# Tuning a nanobody against a bacterial cofactor biosynthesis protein

The target, a dinitrogenase iron-molybdenum cofactor biosynthesis domain-containing protein: MAQQKIAFVTDDGSTISAHFGRAMYYEICTLDGPTVVSRERVPKAGHHSQGQHGHAEEHHHGHGHDHGSMISPISDCAVLVARGMGMGAHNALRAMGITPILADDQTIDAALEKYLAGSLATNERRLHDHGPGHNHRN

The starting nanobody: EVQLQASGGGLVQPGGSLRLSCAASGITVSGYINSWYRQAPGKQREVVATIFRTGATLYQDSVEGRFTISRDMAKNTVYLQMNSLKPEDTAVYFCNAVSLSSVTEQYWGQGTQVTVSS

In silico complex, binder last:
Amino acid sequence: MAQQKIAFVTDDGSTISAHFGRAMYYEICTLDGPTVVSRERVPKAGHHSQGQHGHAEEHHHGHGHDHGSMISPISDCAVLVARGMGMGAHNALRAMGITPILADDQTIDAALEKYLAGSLATNERRLHDHGPGHNHRN
Amino acid sequence: EVQLQASGGGLVQPGGSLRLSCAASGITVSGYINSWYRQAPGKQREVVATIFRTGATLYQDSVEGRFTISRDMAKNTVYLQMNSLKPEDTAVYFCNAVSLSSVTEQYWGQGTQVTVSS
């Protein structure tokens, strides 16, 4: 009996956020075959982008990406689903062994059903090139 | 008061066929993901076949090509057609319905025994 966890970024527990970095929550689904064993909404760290944006231009000091604390609550998930994501977050998820899927589906239910059926696919146009951290070299 | 009534099990010889039925009340089967599970003596319950709300199907490798899951919307019933039965298919079979909404609903039917023996 192998259980798998899949996470969705969401603000309301029902719809998938188009903004991985700005989403307020993860909805974490624990699966056993086609069965959803549990479903849990977990606050997502680093959603401080609502409101004022402090610039934290520490380009040389952190040993991890600024995504580390954001991603740690889903570190045991095989998959993370969003409807939009920057390249930095995409790379950070892959480095942690989490497969990002950039879905066209609006709702968690629709995407989850496609995932269980083996038909959920990434729309690569939802991956944003101009994510933070990549400009001309300084 | 959701009920799933599984029936259609029995004793059959190897190579034979059976059709299991799972009649639902209190829900409409097309709004749920429906599965058949089986549990053989001394083994864990395992999923055998699933039909999704879209009509897409998935099968356990050991039964693909021999078993077919389907549903009849008018009778609000999910079926498992089991062909080319083998002794290793002997088990109690259970039907299951799952909703993927934000409040996950899951319902189980009673088991129906399938015995494949000469």
């Amino acid at each position: 009996m192998a259980q798998q966890k899949i996470a969705f970024v969401t603000d309301d527990g029902s719809t998938i956020s188009a903004h991985f970095g700005r989403a307020m929550y993860y909805e974490i689904c624990t699966l056993d075959g086609p069965t959803v064993v549990s479903r849990e909404r977990v606050p997502k760290a680093g959603h401080h982008s609502q409101g004022q944006h402090g610039h934290a231009e520490e380009h040389h000091h952190g040993h991890g990406h600024d995504h580390g604390s954001m991603i740690s609550p889903i570190s045991d998930c095989a998959v993370l689903v969003a409807r939009g994501m920057g390249m930095g977050a995409h790379n950070a998820l892959r480095a942690m062994g989490i497969t990002p899927i950039l879905a066209d589906d609006q709702t968690i239910d629709a995407a989850l059903e496609k995932y269980l059926a083996g038909s959920l696919a990434t729309n690569e146009r939802r991956l944003h090139d101009h994510g933070p951290g990549h400009n001309h070299r300084n | 008061e959701v009920q799933l009534q599984a029936s259609g099990g029995g004793l059959v010889q190897p190579g034979g066929s059976l059709r299991l039925s799972c009649a639902a009340s209190g829900i409409t089967v097309s709004g749920y993901i429906n599965s058949w599970y089986r549990q053989a003596p001394g083994k864990q319950r395992e999923v055998v076949a699933t039909i999704f709300r879209t009509g897409a199907t998935l099968y356990q490798d050991s039964v693909e090509g021999r078993f077919t899951i389907s549903r009849d919307m008018a009778k609000n019933t999910v079926y498992l057609q089991m062909n080319s039965l083998k002794p290793e298919d002997t088990a109690v079979y259970f039907c299951n319905a799952v909703s993927l909404s934000s409040v996950t609903e899951q319902y189980w039917g009673q088991g129906t025994q399938v015995t494949v023996s000469s």

The site joins a target loop and strand (P34 to R39) with a helix (D109 to A117). The nanobody's CDR2 faces mainly the helix, its framework meets target P34 and T35, and its CDR3 spans strand and helix. Numbering is sequential along each chain.

All structures and changes in binding here are predicted, not measured. Each mutant is compared with the parent, the best design so far.

## 1. L100M and S102E

Is L100M with S102E a good idea or a bad one? A bad one: predicted binding drops sharply.

Binder L100 rests against target V36, L112, E113 and L116 and makes a backbone hydrogen bond to R39, while binder S102 only grazes the surface. The mutant has no reliable pose, so neither substitution can be singled out.

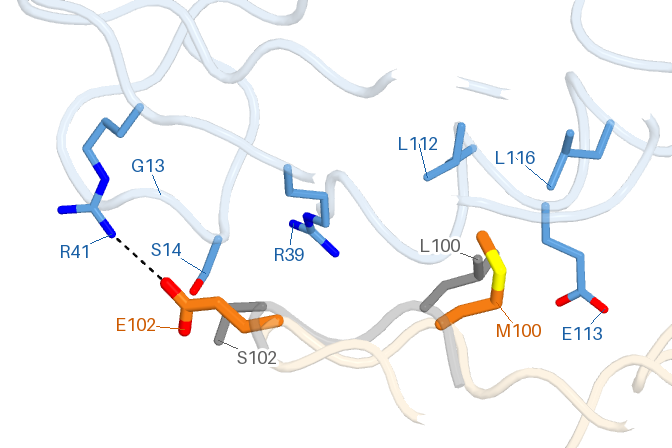
L100M and S102E near target R39, L112 and E113, with old side chains gray, new ones orange and target residues blue. Here and below, any dashes link polar atoms that lie close in one sampled model; the text counts only contacts that most of the models share.

## 2. R53N and L100H

Do R53N and L100H damage the interface? Yes, binding is expected to suffer badly.

Binder R53 forms a salt bridge with target E113, which neutral asparagine cannot do. Histidine also brings polarity to leucine's largely hydrophobic seat. Either could matter, but the mutant cannot be placed with confidence.

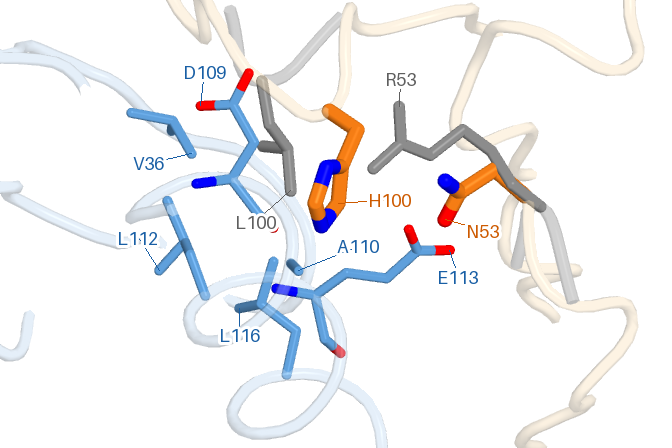
R53N and L100H overlaid on the parent's pose, near target V36, L112 and E113.

## 3. F52I and S101K

Is the mutant with F52I and S101K a better binder than the parent? No, it is predicted to be far poorer.

Binder F52 lies against target E113, L116 and A117, and binder S101 has a backbone hydrogen bond to target R39. No dependable pose emerges. Isoleucine may cover the helix less well, or lysine may repel the arginine.

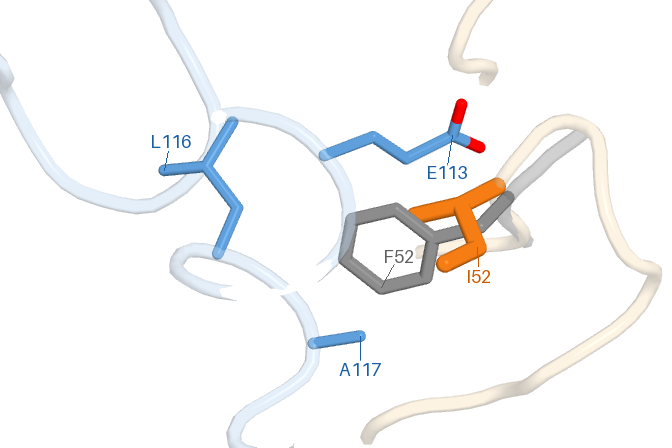
F52I overlaid on the parent's pose, near target E113, L116 and A117.

## 4. F52K and S102T

With F52K and S102T, does the nanobody bind more or less avidly? Less avidly, by prediction.

Lysine replaces the ring on the target helix with a flexible, charged chain, plausibly a greater disturbance than threonine at the binder's peripheral position 102. The new contacts remain uncertain.

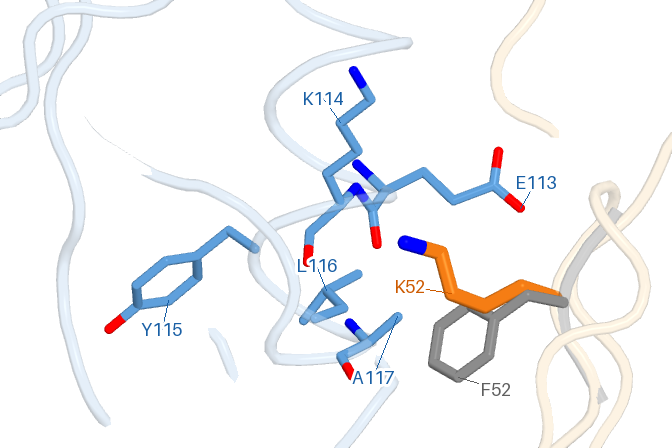
F52K overlaid on the parent's pose, beside target E113 to A117.

## 5. F52L and L100I

Do F52L and L100I affect binding? They seem to: modelled binding weakens greatly.

Both binder positions press on the target helix in the parent, and both stay hydrophobic, yet no convincing pose remains. This suggests that shape matters at one or both.

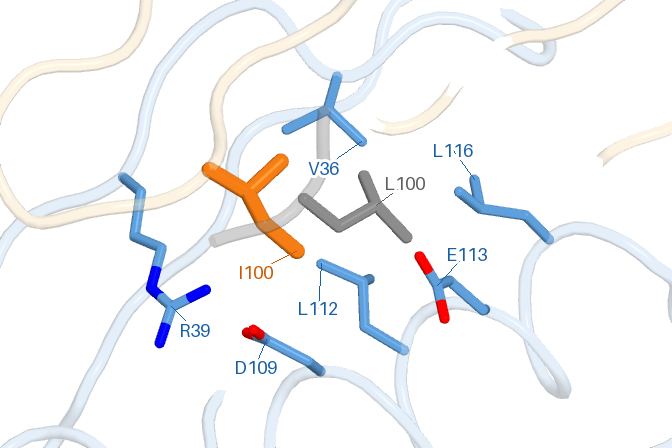
L100I near target V36, L112, E113 and L116.

## 6. T54S and L58V

Is T54S with L58V a good idea or a bad one? A good one: predicted affinity rises, and this mutant becomes the parent.

Binder L58 only brushes target L116 and A117, whereas V58 settles against A117. Binder position 54 skims target E113 before and after. The shorter valine may fit the helix better, though its effect is not isolated.

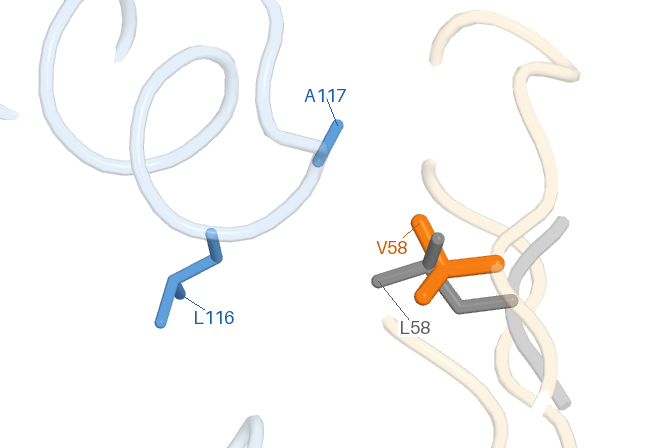
L58V beside target L116 and A117.

## 7. R53W and L100W

Do R53W and L100W harm the interface? Yes, predicted binding suffers severely.

In the parent, binder R53 pairs with target E113, and binder L100 nestles against target L112 and E113. Tryptophan may be too bulky at either position, although there is no trustworthy pose to show it.

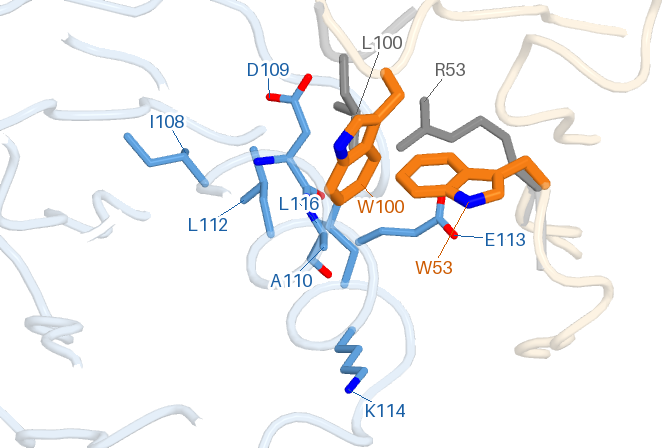
R53W and L100W overlaid on the parent's pose, near target D109, L112 and E113.

## 8. F52R and S54P

Do F52R and S54P make a better binder? No, a much poorer one is predicted.

Arginine removes the binder's aromatic cover from target L116 and A117. Proline, replacing a serine at the edge of target E113, could distort CDR2. Both explanations are inferences, since the mutant finds no clear placement.

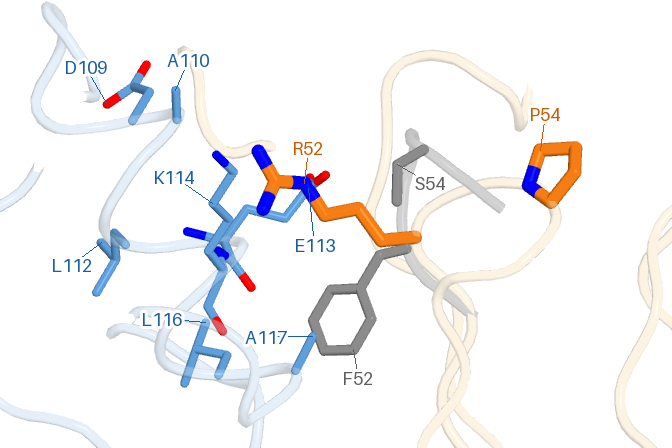
F52R and S54P overlaid on the parent's pose, near target E113, L116 and A117.

## 9. I33V and S54N

Does the mutant with I33V and S54N bind more or less avidly? Far less avidly, in the prediction.

In this parent, binder I33 lightly touches target E113 and L116, and binder S54 grazes E113. The mutant lacks a reliable pose, and such faint contacts do not explain the loss.

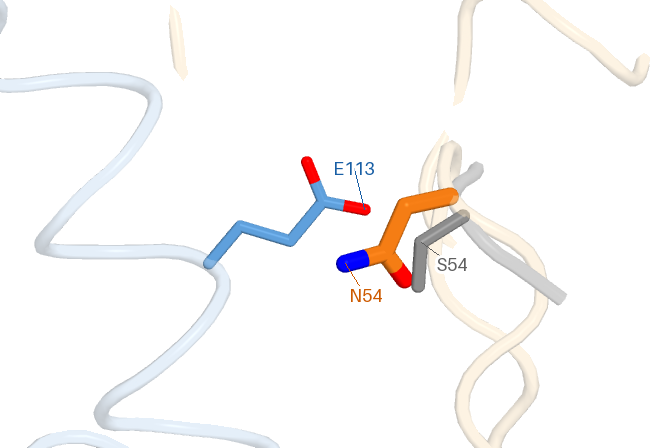
S54N beside target E113.

## 10. F52S and V58F

Do F52S and V58F alter binding? Apparently so: computed binding falls steeply.

Both parent residues lean on target A117. Serine gives up most of the packing surface at binder position 52, while phenylalanine may crowd position 58. The new contacts cannot be assigned.

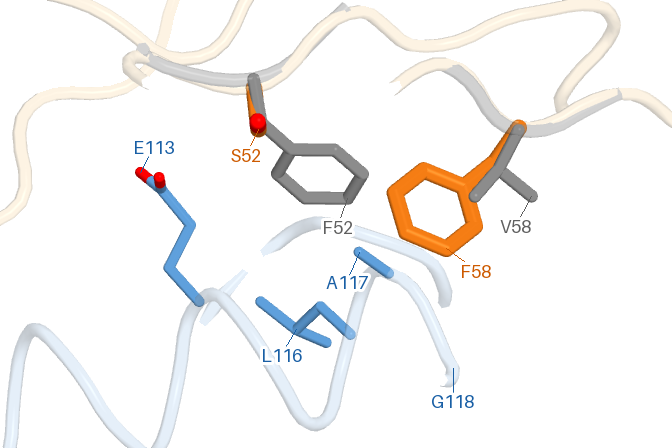
F52S and V58F overlaid on the parent's pose, near target L116, A117 and G118.

## 11. N96T and V98Q

Is N96T with V98Q a good move or a bad one? A good one: expected affinity rises, and both substitutions carry forward.

Binder V98 scarcely reaches target T35. The longer Q98 lies against T35 and V36 and hydrogen-bonds to the V36 backbone, as an amide is well suited to do. Binder position 96 makes no lasting target contact in either form, so glutamine is the likelier contributor.

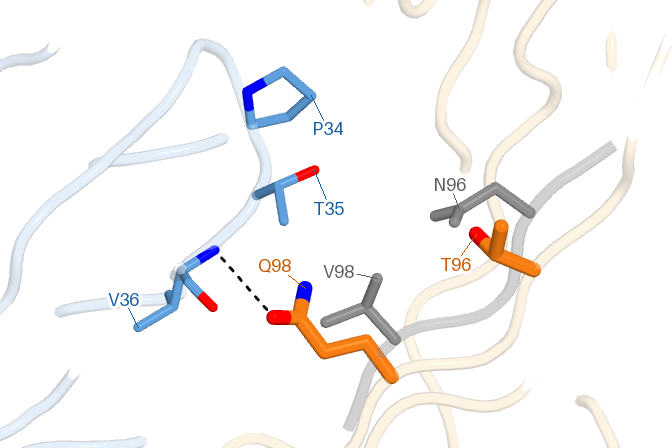
N96T and V98Q with target P34, T35 and V36.

## 12. A56P and S101W

Do A56P and S101W damage the interface? Yes, modelled binding suffers heavily.

In this parent, binder S101 makes a backbone hydrogen bond to target D109. W101 loses it and merely brushes target R39 and D109. Binder position 56 has no steady contact either way, though proline could strain CDR2.

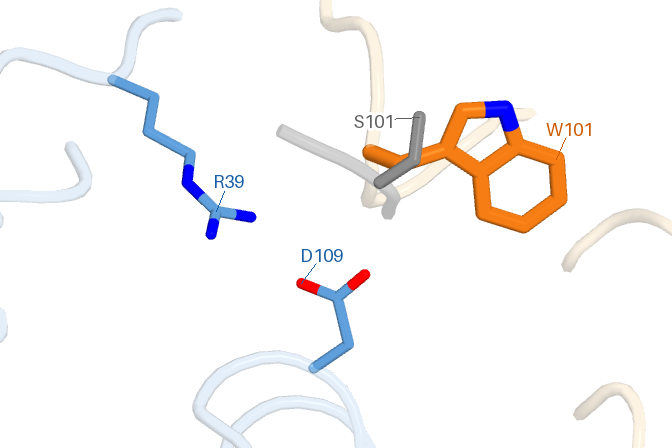
S101W near target R39 and D109.

## 13. R53T and E105D

Is the mutant with R53T and E105D the better binder? Yes, it is predicted to be, and it becomes the parent.

Binder T53 gives up the salt bridge to target E113 but keeps the packing and backbone hydrogen bond, and adds a side-chain hydrogen bond. Binder S54 also gains a backbone bond to E113. A compact hydroxyl side chain may let CDR2 gather around the carboxylate. Binder position 105 has no steady target contact, though an indirect contribution is possible.

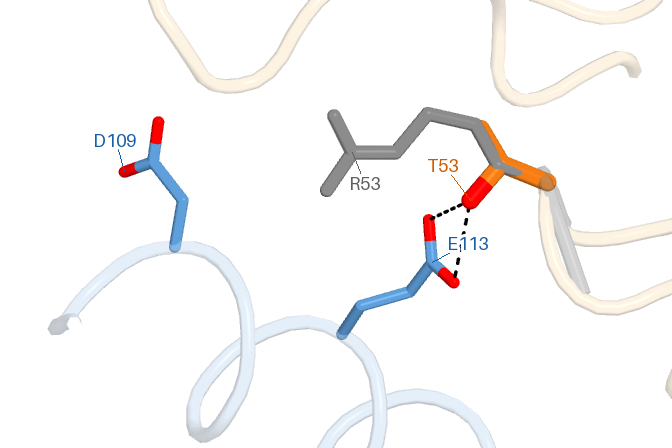
R53T near target D109 and E113.

## 14. T50Y and S101T

With T50Y and S101T, is binding more or less avid? It is predicted to be much less avid.

Both parent residues make only glancing contact. Binder Y50 now rests on target P34 and hydrogen-bonds to the L116 backbone, while binder T101 bonds to target D109. However, binder S54 loses its backbone bond to target E113. Perhaps the large tyrosine displaces CDR2, costing more than the new contacts repay.

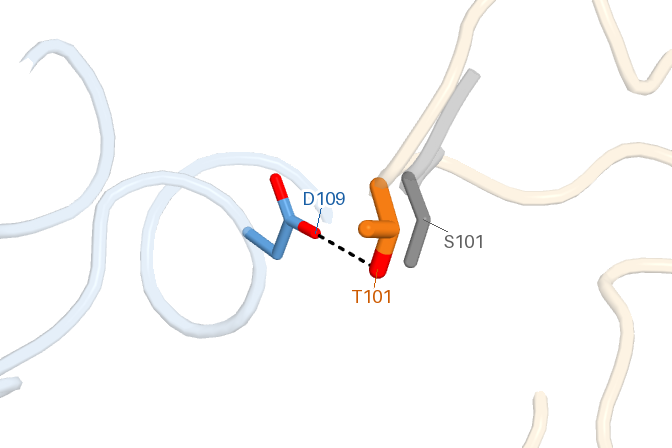
S101T beside target D109.

## 15. L100K and V103L

Do L100K and V103L affect binding? They seem to: predicted binding weakens drastically.

Binder L100 sits among target V36, D109, L112 and E113, and binder V103 lies along target V36, S38 and R39. Burying lysine may be costly despite the nearby acids, or leucine may crowd the strand. No credible pose settles the matter.

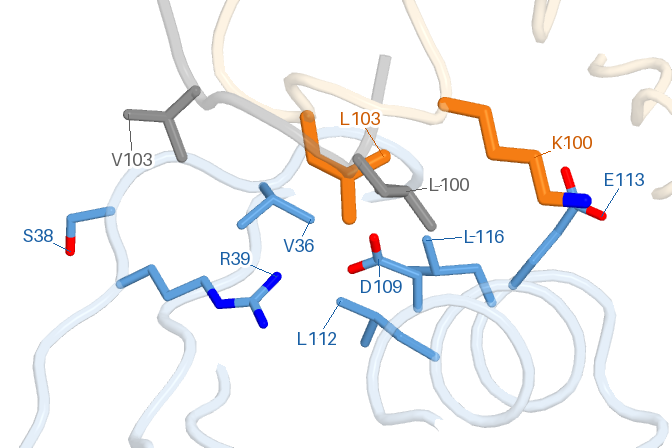
L100K and V103L near target V36, S38, R39 and L112.

## The resulting design

The best design carries R53T, T54S, L58V, N96T, V98Q and E105D: EVQLQASGGGLVQPGGSLRLSCAASGITVSGYINSWYRQAPGKQREVVATIFTSGATVYQDSVEGRFTISRDMAKNTVYLQMNSLKPEDTAVYFCTAQSLSSVTDQYWGQGTQVTVSS

It is predicted to bind far better than the start, with moderate confidence in the modelled interface.

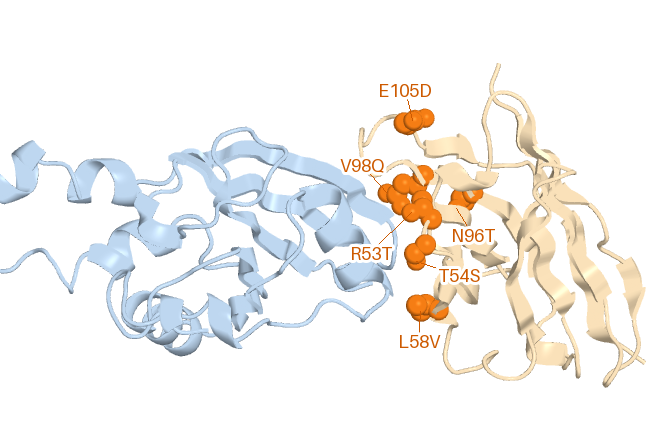
The final complex, with the target pale blue, the binder pale orange and substituted side chains as orange spheres.

## What this target wants

The predictions favor binder F52's aromatic ring on the target helix and L100's hydrophobic side chain between helix and strand. Every mutant replacing either fares worse, although always with a second substitution.

Around target E113, they favor small polar residues, binder T53 and S54, and a salt bridge appears dispensable. Compact binder V58 suits target A117. Along the target's loop and strand, binder Q98 bonds to the backbone of P34 and V36, binder Y37 bonds to T35, and binder V47 and V103 add hydrophobic packing.

The paired substitutions suggest avoiding charge or altered shape at binder positions 52 and 100, large aromatics at 50, 53, 58 and 101, and proline in CDR2. Extra contacts alone do not ensure better predicted binding, especially when the hydrogen bonds around target E113 are disturbed.